# A minibinder on a YgiT-type zinc finger protein, side chain by side chain

The starting design was a 91-residue minibinder that laid its N-terminal loop and first helix across a bacterial YgiT-type zinc finger domain-containing protein.

Target sequence: MDRLQEEEKDMKCVICHGDEIKITDVKEEFTIGNDIIYVPIKVPVCKTCGERYYDRRTVQLLEEVEEKLIKTKSELKEVGKVLMYEVSHSL

Starting binder: NNNLPEIFYPRRTLRIGMKMLKALKKMIAEGHSPDEIVEEFMKILKRSKVKYPKKYEKEYRKNFKKFVEMWKAMDDYAFLLGMDTIYDILQ

Predicted structure:
């Protein structure tokens, strides 16, 4: 049995006090330079208010991933583009 | 440490903590003092619209300074370990 699933049953949301917290696939977002980088993780999420929860192992993983991304952007799969609409105010 | 209790951080705590760690690493590399780094942490809280009772501010600043000093000491220790190893090799 996954340890997160067991703790999920015992948790109440600290934001909305709901008790429906489930392990959910989410994409944690990092902005490095002009790139938006998503890191897929599985974390408890309150289904009432959407708050995500991070244990110490997940915090350490995300810190390590961000540090690696700052030094180098290897091992990335391009999944889309972020584009800017430029509004001319001189006209 | 495998013996630490499981702690779950809300996402806002994670994101602010990661901003602080990023600033800490940059400001240490630039030679800033612990007090200057703690001031940047307080600015991060303000920019993140974090509110807290003013009576706790002195305690929070003290804890942030301890965090900064522990991080700096561990980095200095890692360097000294490297230097000691080189010294041993050259003997």
């Amino acid at each position: 049995m996954d340890r997160l699933q067991e703790e999920e049953k015992d948790m109440k949301c600290v934001i909305c006090h709901g008790d429906e917290i489930k392990i959910t696939d989410v994409k944690e977002e990092f902005t490095i330079g002009n790139d938006i980088i998503y890191v897929p993780i599985k974390v408890p999420v309150c289904k009432t208010c959407g708050e995500r929860y991070y244990d110490r192992r997940t915090v350490q993983l995300l810190e390590e991933v961000e540090e690696k991304l700052i030094k180098t952007k290897s091992e990335l799969k391009e999944v889309g583009k972020v584009l800017m609409y430029e509004v001319s105010h001189s006209l | 440490n495998n013996n630490l209790p499981e702690i779950f951080y809300p996402r806002r705590t994670l994101r602010i903590g990661m901003k602080m760690l990023k600033a800490l690493k940059k400001m240490i590399a630039e030679g800033h003092s612990p007090d200057e780094i703690v001031e940047e942490f307080m600015k991060i809280l303000k920019r993140s619209k974090v509110k807290y009772p003013k009576k706790y501010e002195k305690e929070y600043r003290k804890n942030f300074k301890k965090f900064v000093e522990m991080w700096k000491a561990m980095d200095d220790y890692a360097f000294l370990l490297g230097m000691d190893t080189i010294y041993d090799i050259l003997q």

Binder Y9 and R11 made backbone hydrogen bonds with target Y54 and R52, while the first helix ran from target E28 toward E63 and E67. All structures and binding outcomes here came from computation, not experiment. Each mutant was built on and compared with the parent, the best design up to that point. Substitutions always refer to the binder.

## The first helix and its leading loop

The first mutant was Y9F+K25E. Y9 had rested against target R56 and V59, and K25 had formed salt bridges with target E63 and E67. The pair ranked lower. It could not be placed reliably on the target, so its contacts were unknown, though a glutamate facing two others would plausibly be repelled.

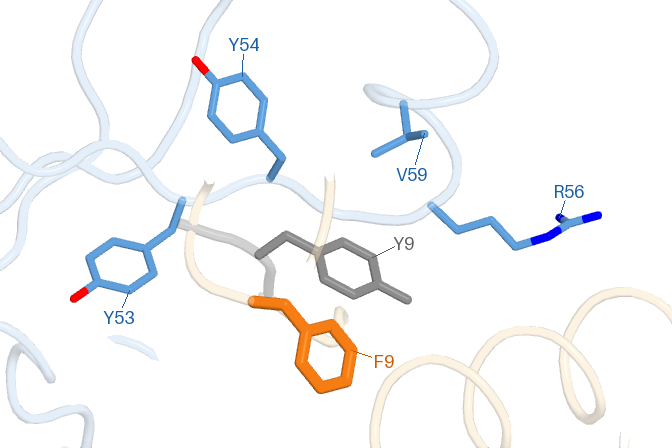
Y9F near target Y53, Y54, R56 and V59, with the old side chain gray, the new one orange and target residues blue. Throughout, dashed lines are the polar contacts of just the one model drawn; only those that persist from model to model count as bonds in the text.

In L14A+K22R, the original leucine had touched target Y54, V59 and L62, while the lysine had only grazed target E66 and I70. Predicted affinity increased greatly, and this became the parent. A14 kept only target Y54, R22 lay against target E63 and I70, and binder F8, R15 and L21 gained contacts. A smaller residue may have let the helix settle, or arginine may have reached further; their effects were not separated.

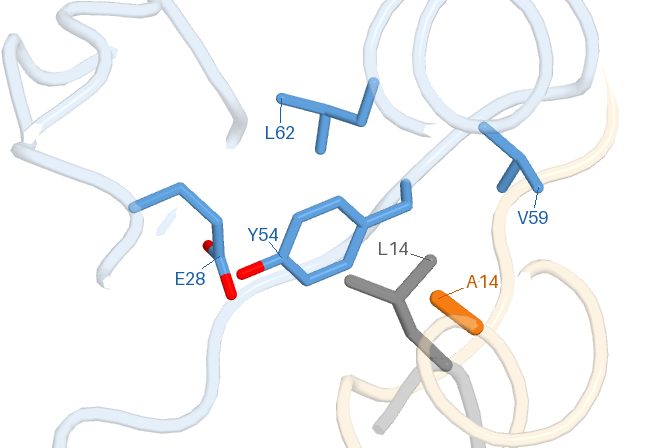
L14A beside target E28, Y54, V59 and L62.

I7K+R22K replaced an isoleucine that now touched target R3, along with the arginine on target E63 and I70. Predicted binding was weaker. K7 made only glancing contact and K22 lost target I70, so either substitution could have cost useful packing.

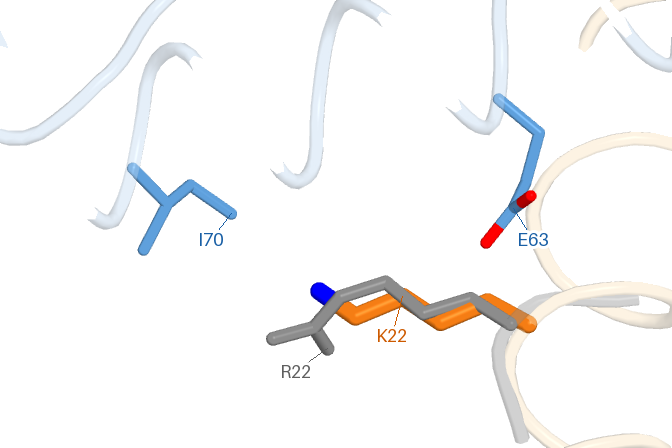
R22K with target E63 and I70.

R11K altered a residue that formed a salt bridge with target E28 and a hydrogen bond with target Y54. The modelled interface deteriorated. Lysine preserved the backbone bonds but lost both of those interactions, suggesting that the site needed arginine's broad, hydrogen-bonding guanidinium group beyond its positive charge.

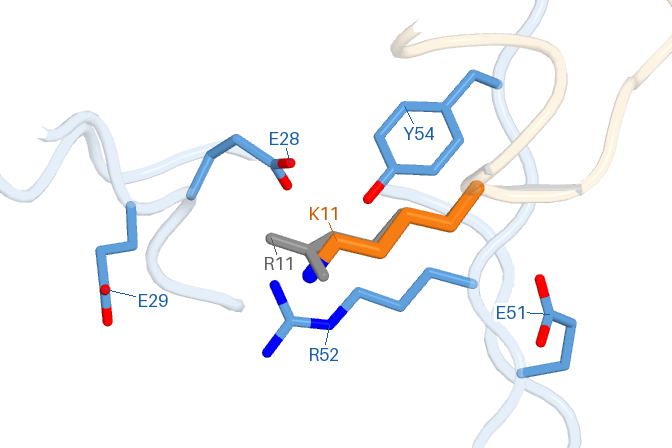
R11K among target E28, E51, R52 and Y54.

E6W+I7K removed a binder glutamate lying near target D55 and the isoleucine on target R3. This mutant was predicted to bind better, and both substitutions were carried forward. W6 had no stable contact in this model, and K7 merely brushed the target. Relief of repulsion from target D55 was a possible reason, as was the more positive loop overall.

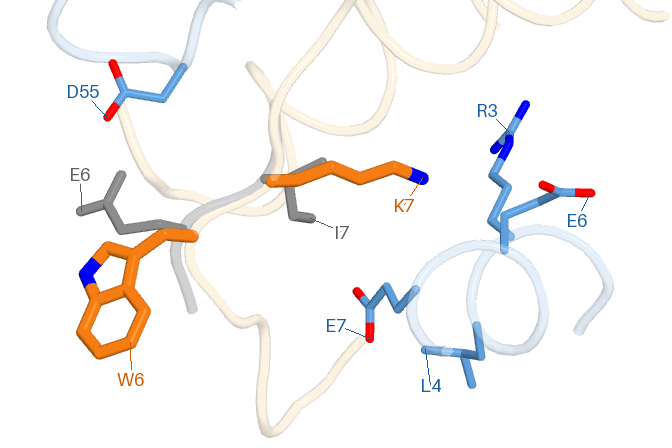
Binder E6W+I7K near target R3, L4, E7 and D55.

P10Y+K25I changed a proline nestled against target V14, E51 and Y53, plus the lysine paired with target E63 and E67. It ranked far lower, and no trustworthy binding arrangement emerged. Tyrosine may have crowded or loosened the loop, and isoleucine could not supply salt bridges, but the blame could not be divided.

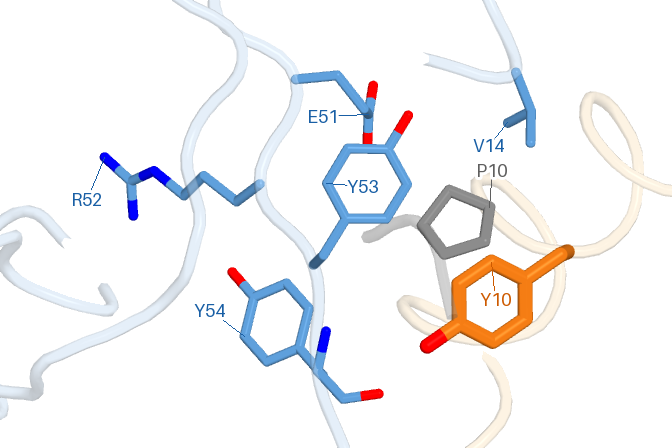
P10Y, laid onto the parent's pose, near target V14, E51 and Y53.

Next came R22K+K66E. In this parent, R22 touched target E63 and I70 and formed a salt bridge with target E66, whereas binder K66 had no lasting partner. Predicted affinity decreased sharply. K22 retained only target E63, a likely cause, although the added negative charge on the third helix might also have mattered.

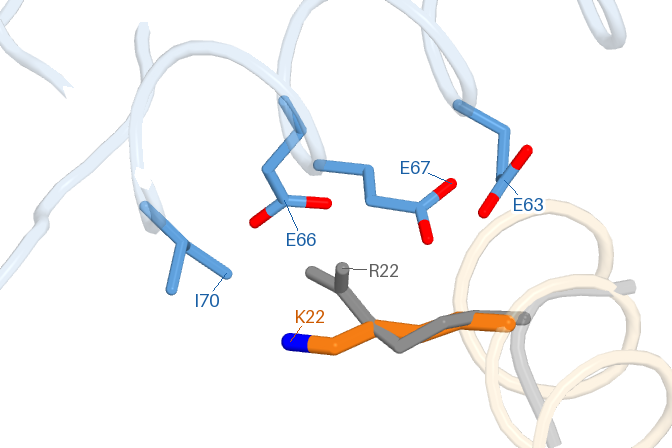
R22K facing target E63, E66, E67 and I70.

R11V put a short, branched side chain in place of the arginine bonded to target E28 and Y54. Predicted binding was much weaker. Valine kept the backbone bonds and touched target R52, Y53 and Y54, but the polar side-chain links vanished, and binder F8, L21 and R22 lost some packing. As with lysine, an intact backbone pairing apparently could not make up for the missing guanidinium.

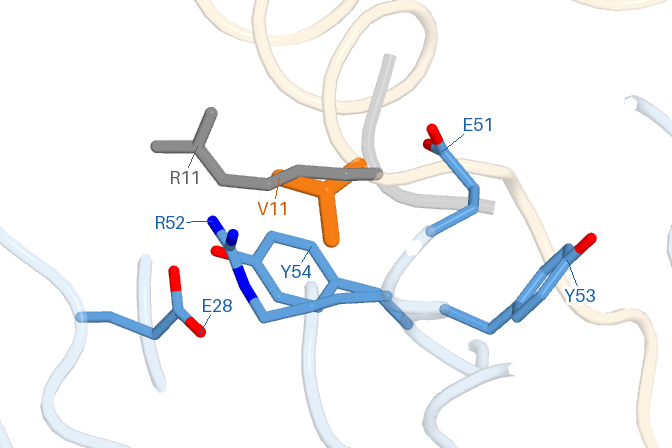
R11V among target E28, R52, Y53 and Y54.

## The later helices and the rim of the interface

K54S+D88E changed residues in the third and fourth helices, neither in steady contact with the target. The ranking was essentially unchanged, and the parent stayed. The new side chains found no partners either, consistent with positions outside the interface.

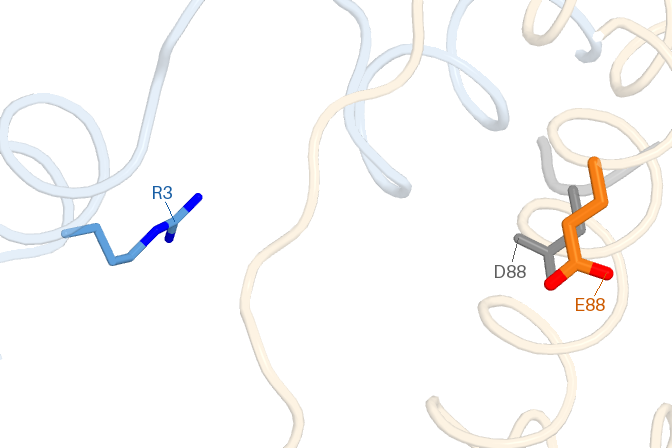
D88E with target R3.

R22K+D84E exchanged the arginine touching target E63, E66 and I70, together with a fourth-helix aspartate that had no regular contact. The mutant was predicted to bind worse. K22 again held only target E63, and E84 remained unengaged. R22K was never tested alone, but its decline alongside three different substitutions pointed to the arginine as valuable.

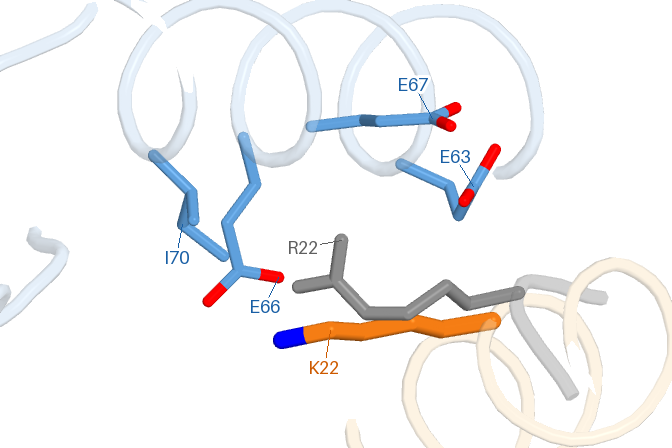
R22K alongside target E63, E66, E67 and I70.

F79S removed a fourth-helix aromatic ring that leaned on target R56 and V59. The modelled interface deteriorated markedly. Serine made no stable contact, the binder shifted, and its L21, R22 and K25 lost packing against target Q60 or E63. The ring probably braced the binder in a position that also suited the first helix.

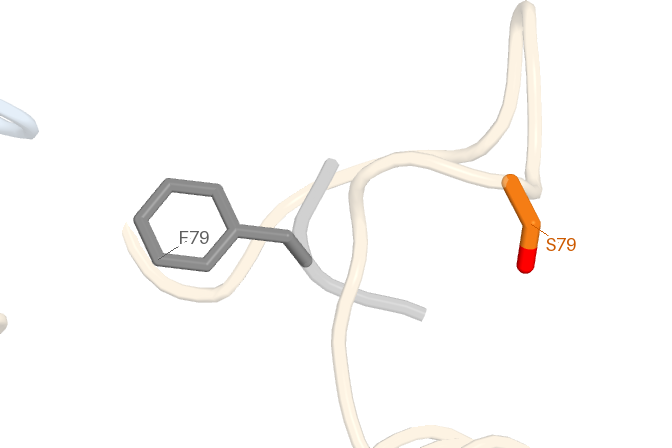
F79S, with the parent laid onto the new pose and no target residue close enough to draw.

In L4K+P5K, the leucine had no persistent contact in the parent, while the proline touched target E7. Predicted affinity hardly moved, and neither substitution was kept. The lysines did not engage the target, suggesting that the proline's contact was dispensable.

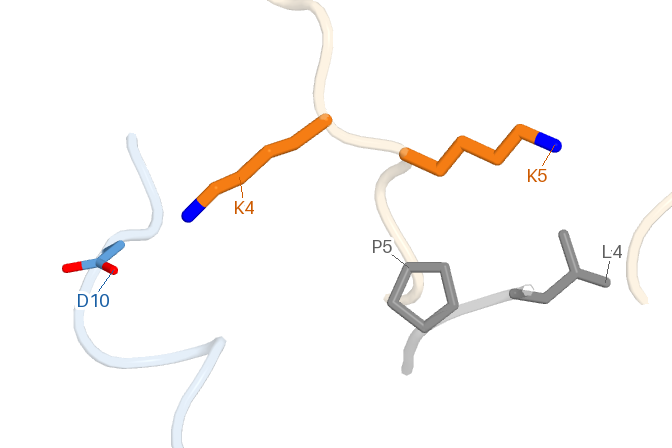
L4K+P5K near target D10, with the parent laid onto the new pose.

## The loops and neighboring side chains

D76E lengthened a loop aspartate that formed a salt bridge with target R56. It ranked about level with the parent and was not retained. Glutamate lost the bridge, so that pairing seemed to contribute little.

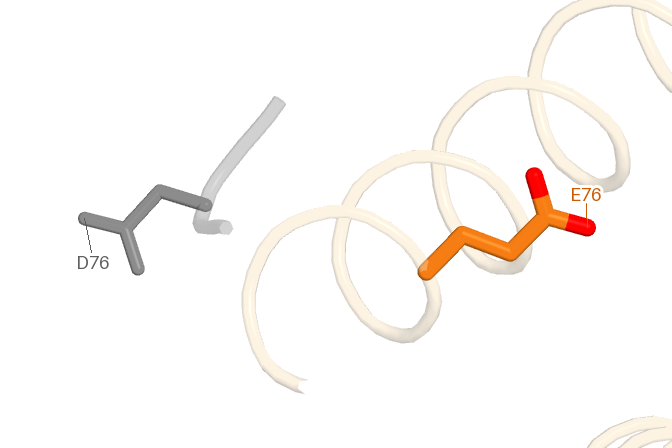
D76E, with the parent superimposed on the new pose and no target residue within drawing range.

F8L+P10H altered a ring lying on target P44, Y53, Y54 and D55, and the proline on target V14, E51 and Y53. Predicted binding weakened. L8 picked up target E7 and M11 but lost Y54, while H10 lost target V14. The flat ring, the rigid proline or both may have fitted this surface better.

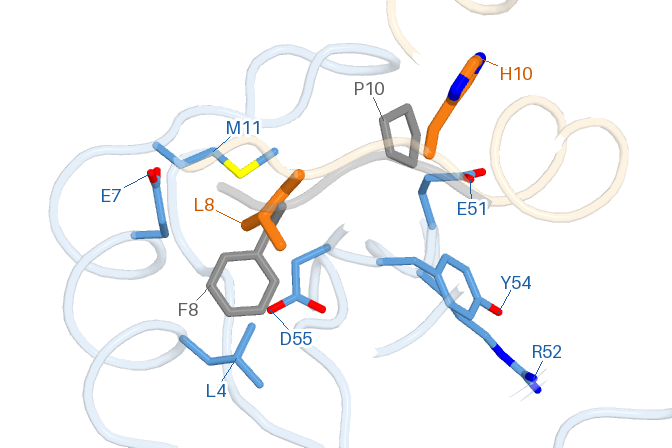
F8L+P10H near target E7, M11, E51, Y54 and D55.

F8I+R15A replaced the same ring and an arginine that paired with target E28, hydrogen-bonded to the backbone of target E29 and touched target F30. A large decrease in predicted affinity followed. I8 traded target P44 for M11, and A15 kept none of the arginine's contacts. Losing that network was a plausible cause, though neither substitution was isolated.

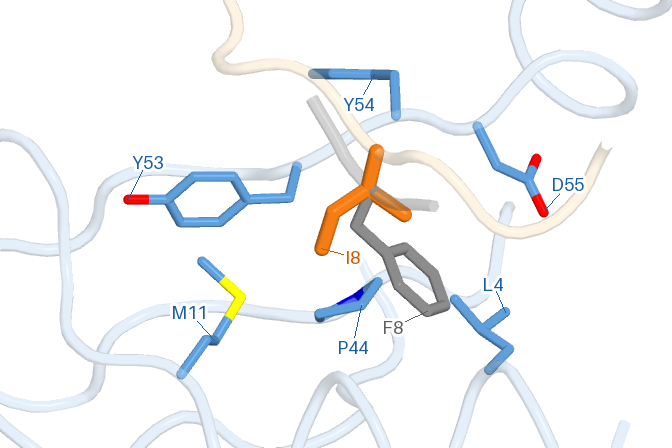
F8I against target M11, P44, Y53, Y54 and D55.

M74G removed a loop side chain that only skimmed target R56 and Q60. The modelled interface improved, and the substitution was kept. Glycine had no steady target contact, so the contacts did not explain the gain; reduced bulk or a freer backbone might have helped the loop settle.

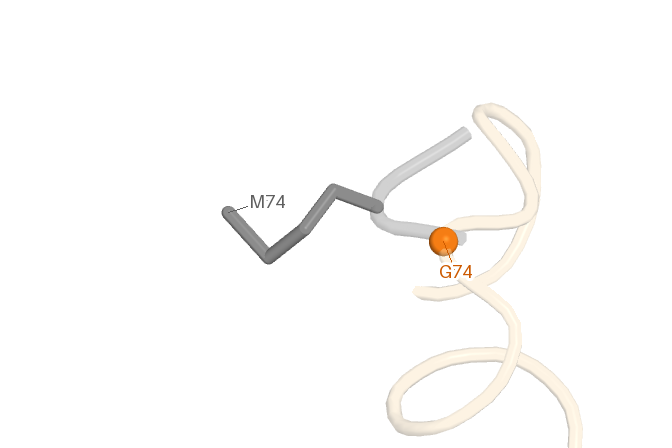
M74G, with the parent laid onto the new pose and no target residue near enough to show.

## What this target wants from a binder

The best design carried E6W+I7K+L14A+K22R+M74G. It ranked far higher than the start, with a confidently predicted interface in which W6 now rested on target R3 and E7.

Final binder: NNNLPWKFYPRRTARIGMKMLRALKKMIAEGHSPDEIVEEFMKILKRSKVKYPKKYEKEYRKNFKKFVEMWKAGDDYAFLLGMDTIYDILQ

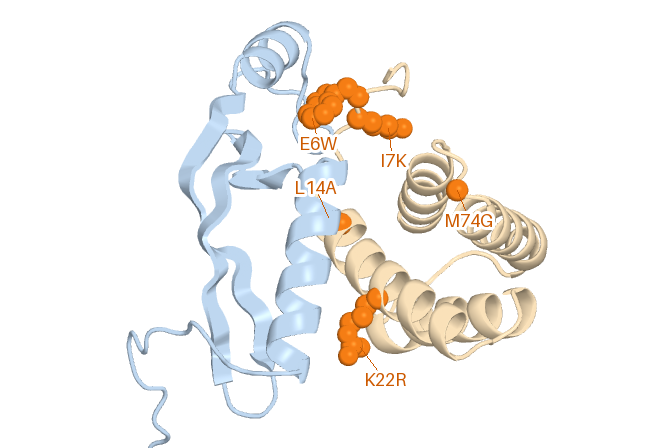
The final complex, with the target pale blue, the binder pale orange and side chains that differ from the start as orange spheres.

The predictions favored a loop with F8 and P10 packed around target Y53, and backbone bonds from binder positions 9 and 11. Along the first helix they favored positive side chains facing glutamates: R11 and R15 at target E28, R22 by target E63 and I70, and K25 at target E63 and E67. Nonpolar support came from M18 on target F30 and L62, and from F79 on target R56 and V59. Small residues suited position 74 and possibly 14.

The clearest things to avoid, shown by single substitutions, were replacing R11, even with lysine, and trading the F79 ring for serine. Paired substitutions argued less directly against lysine at 22, aliphatic residues at 8, aromatic residues at 10, and loss of the positive charge at 15 or 25.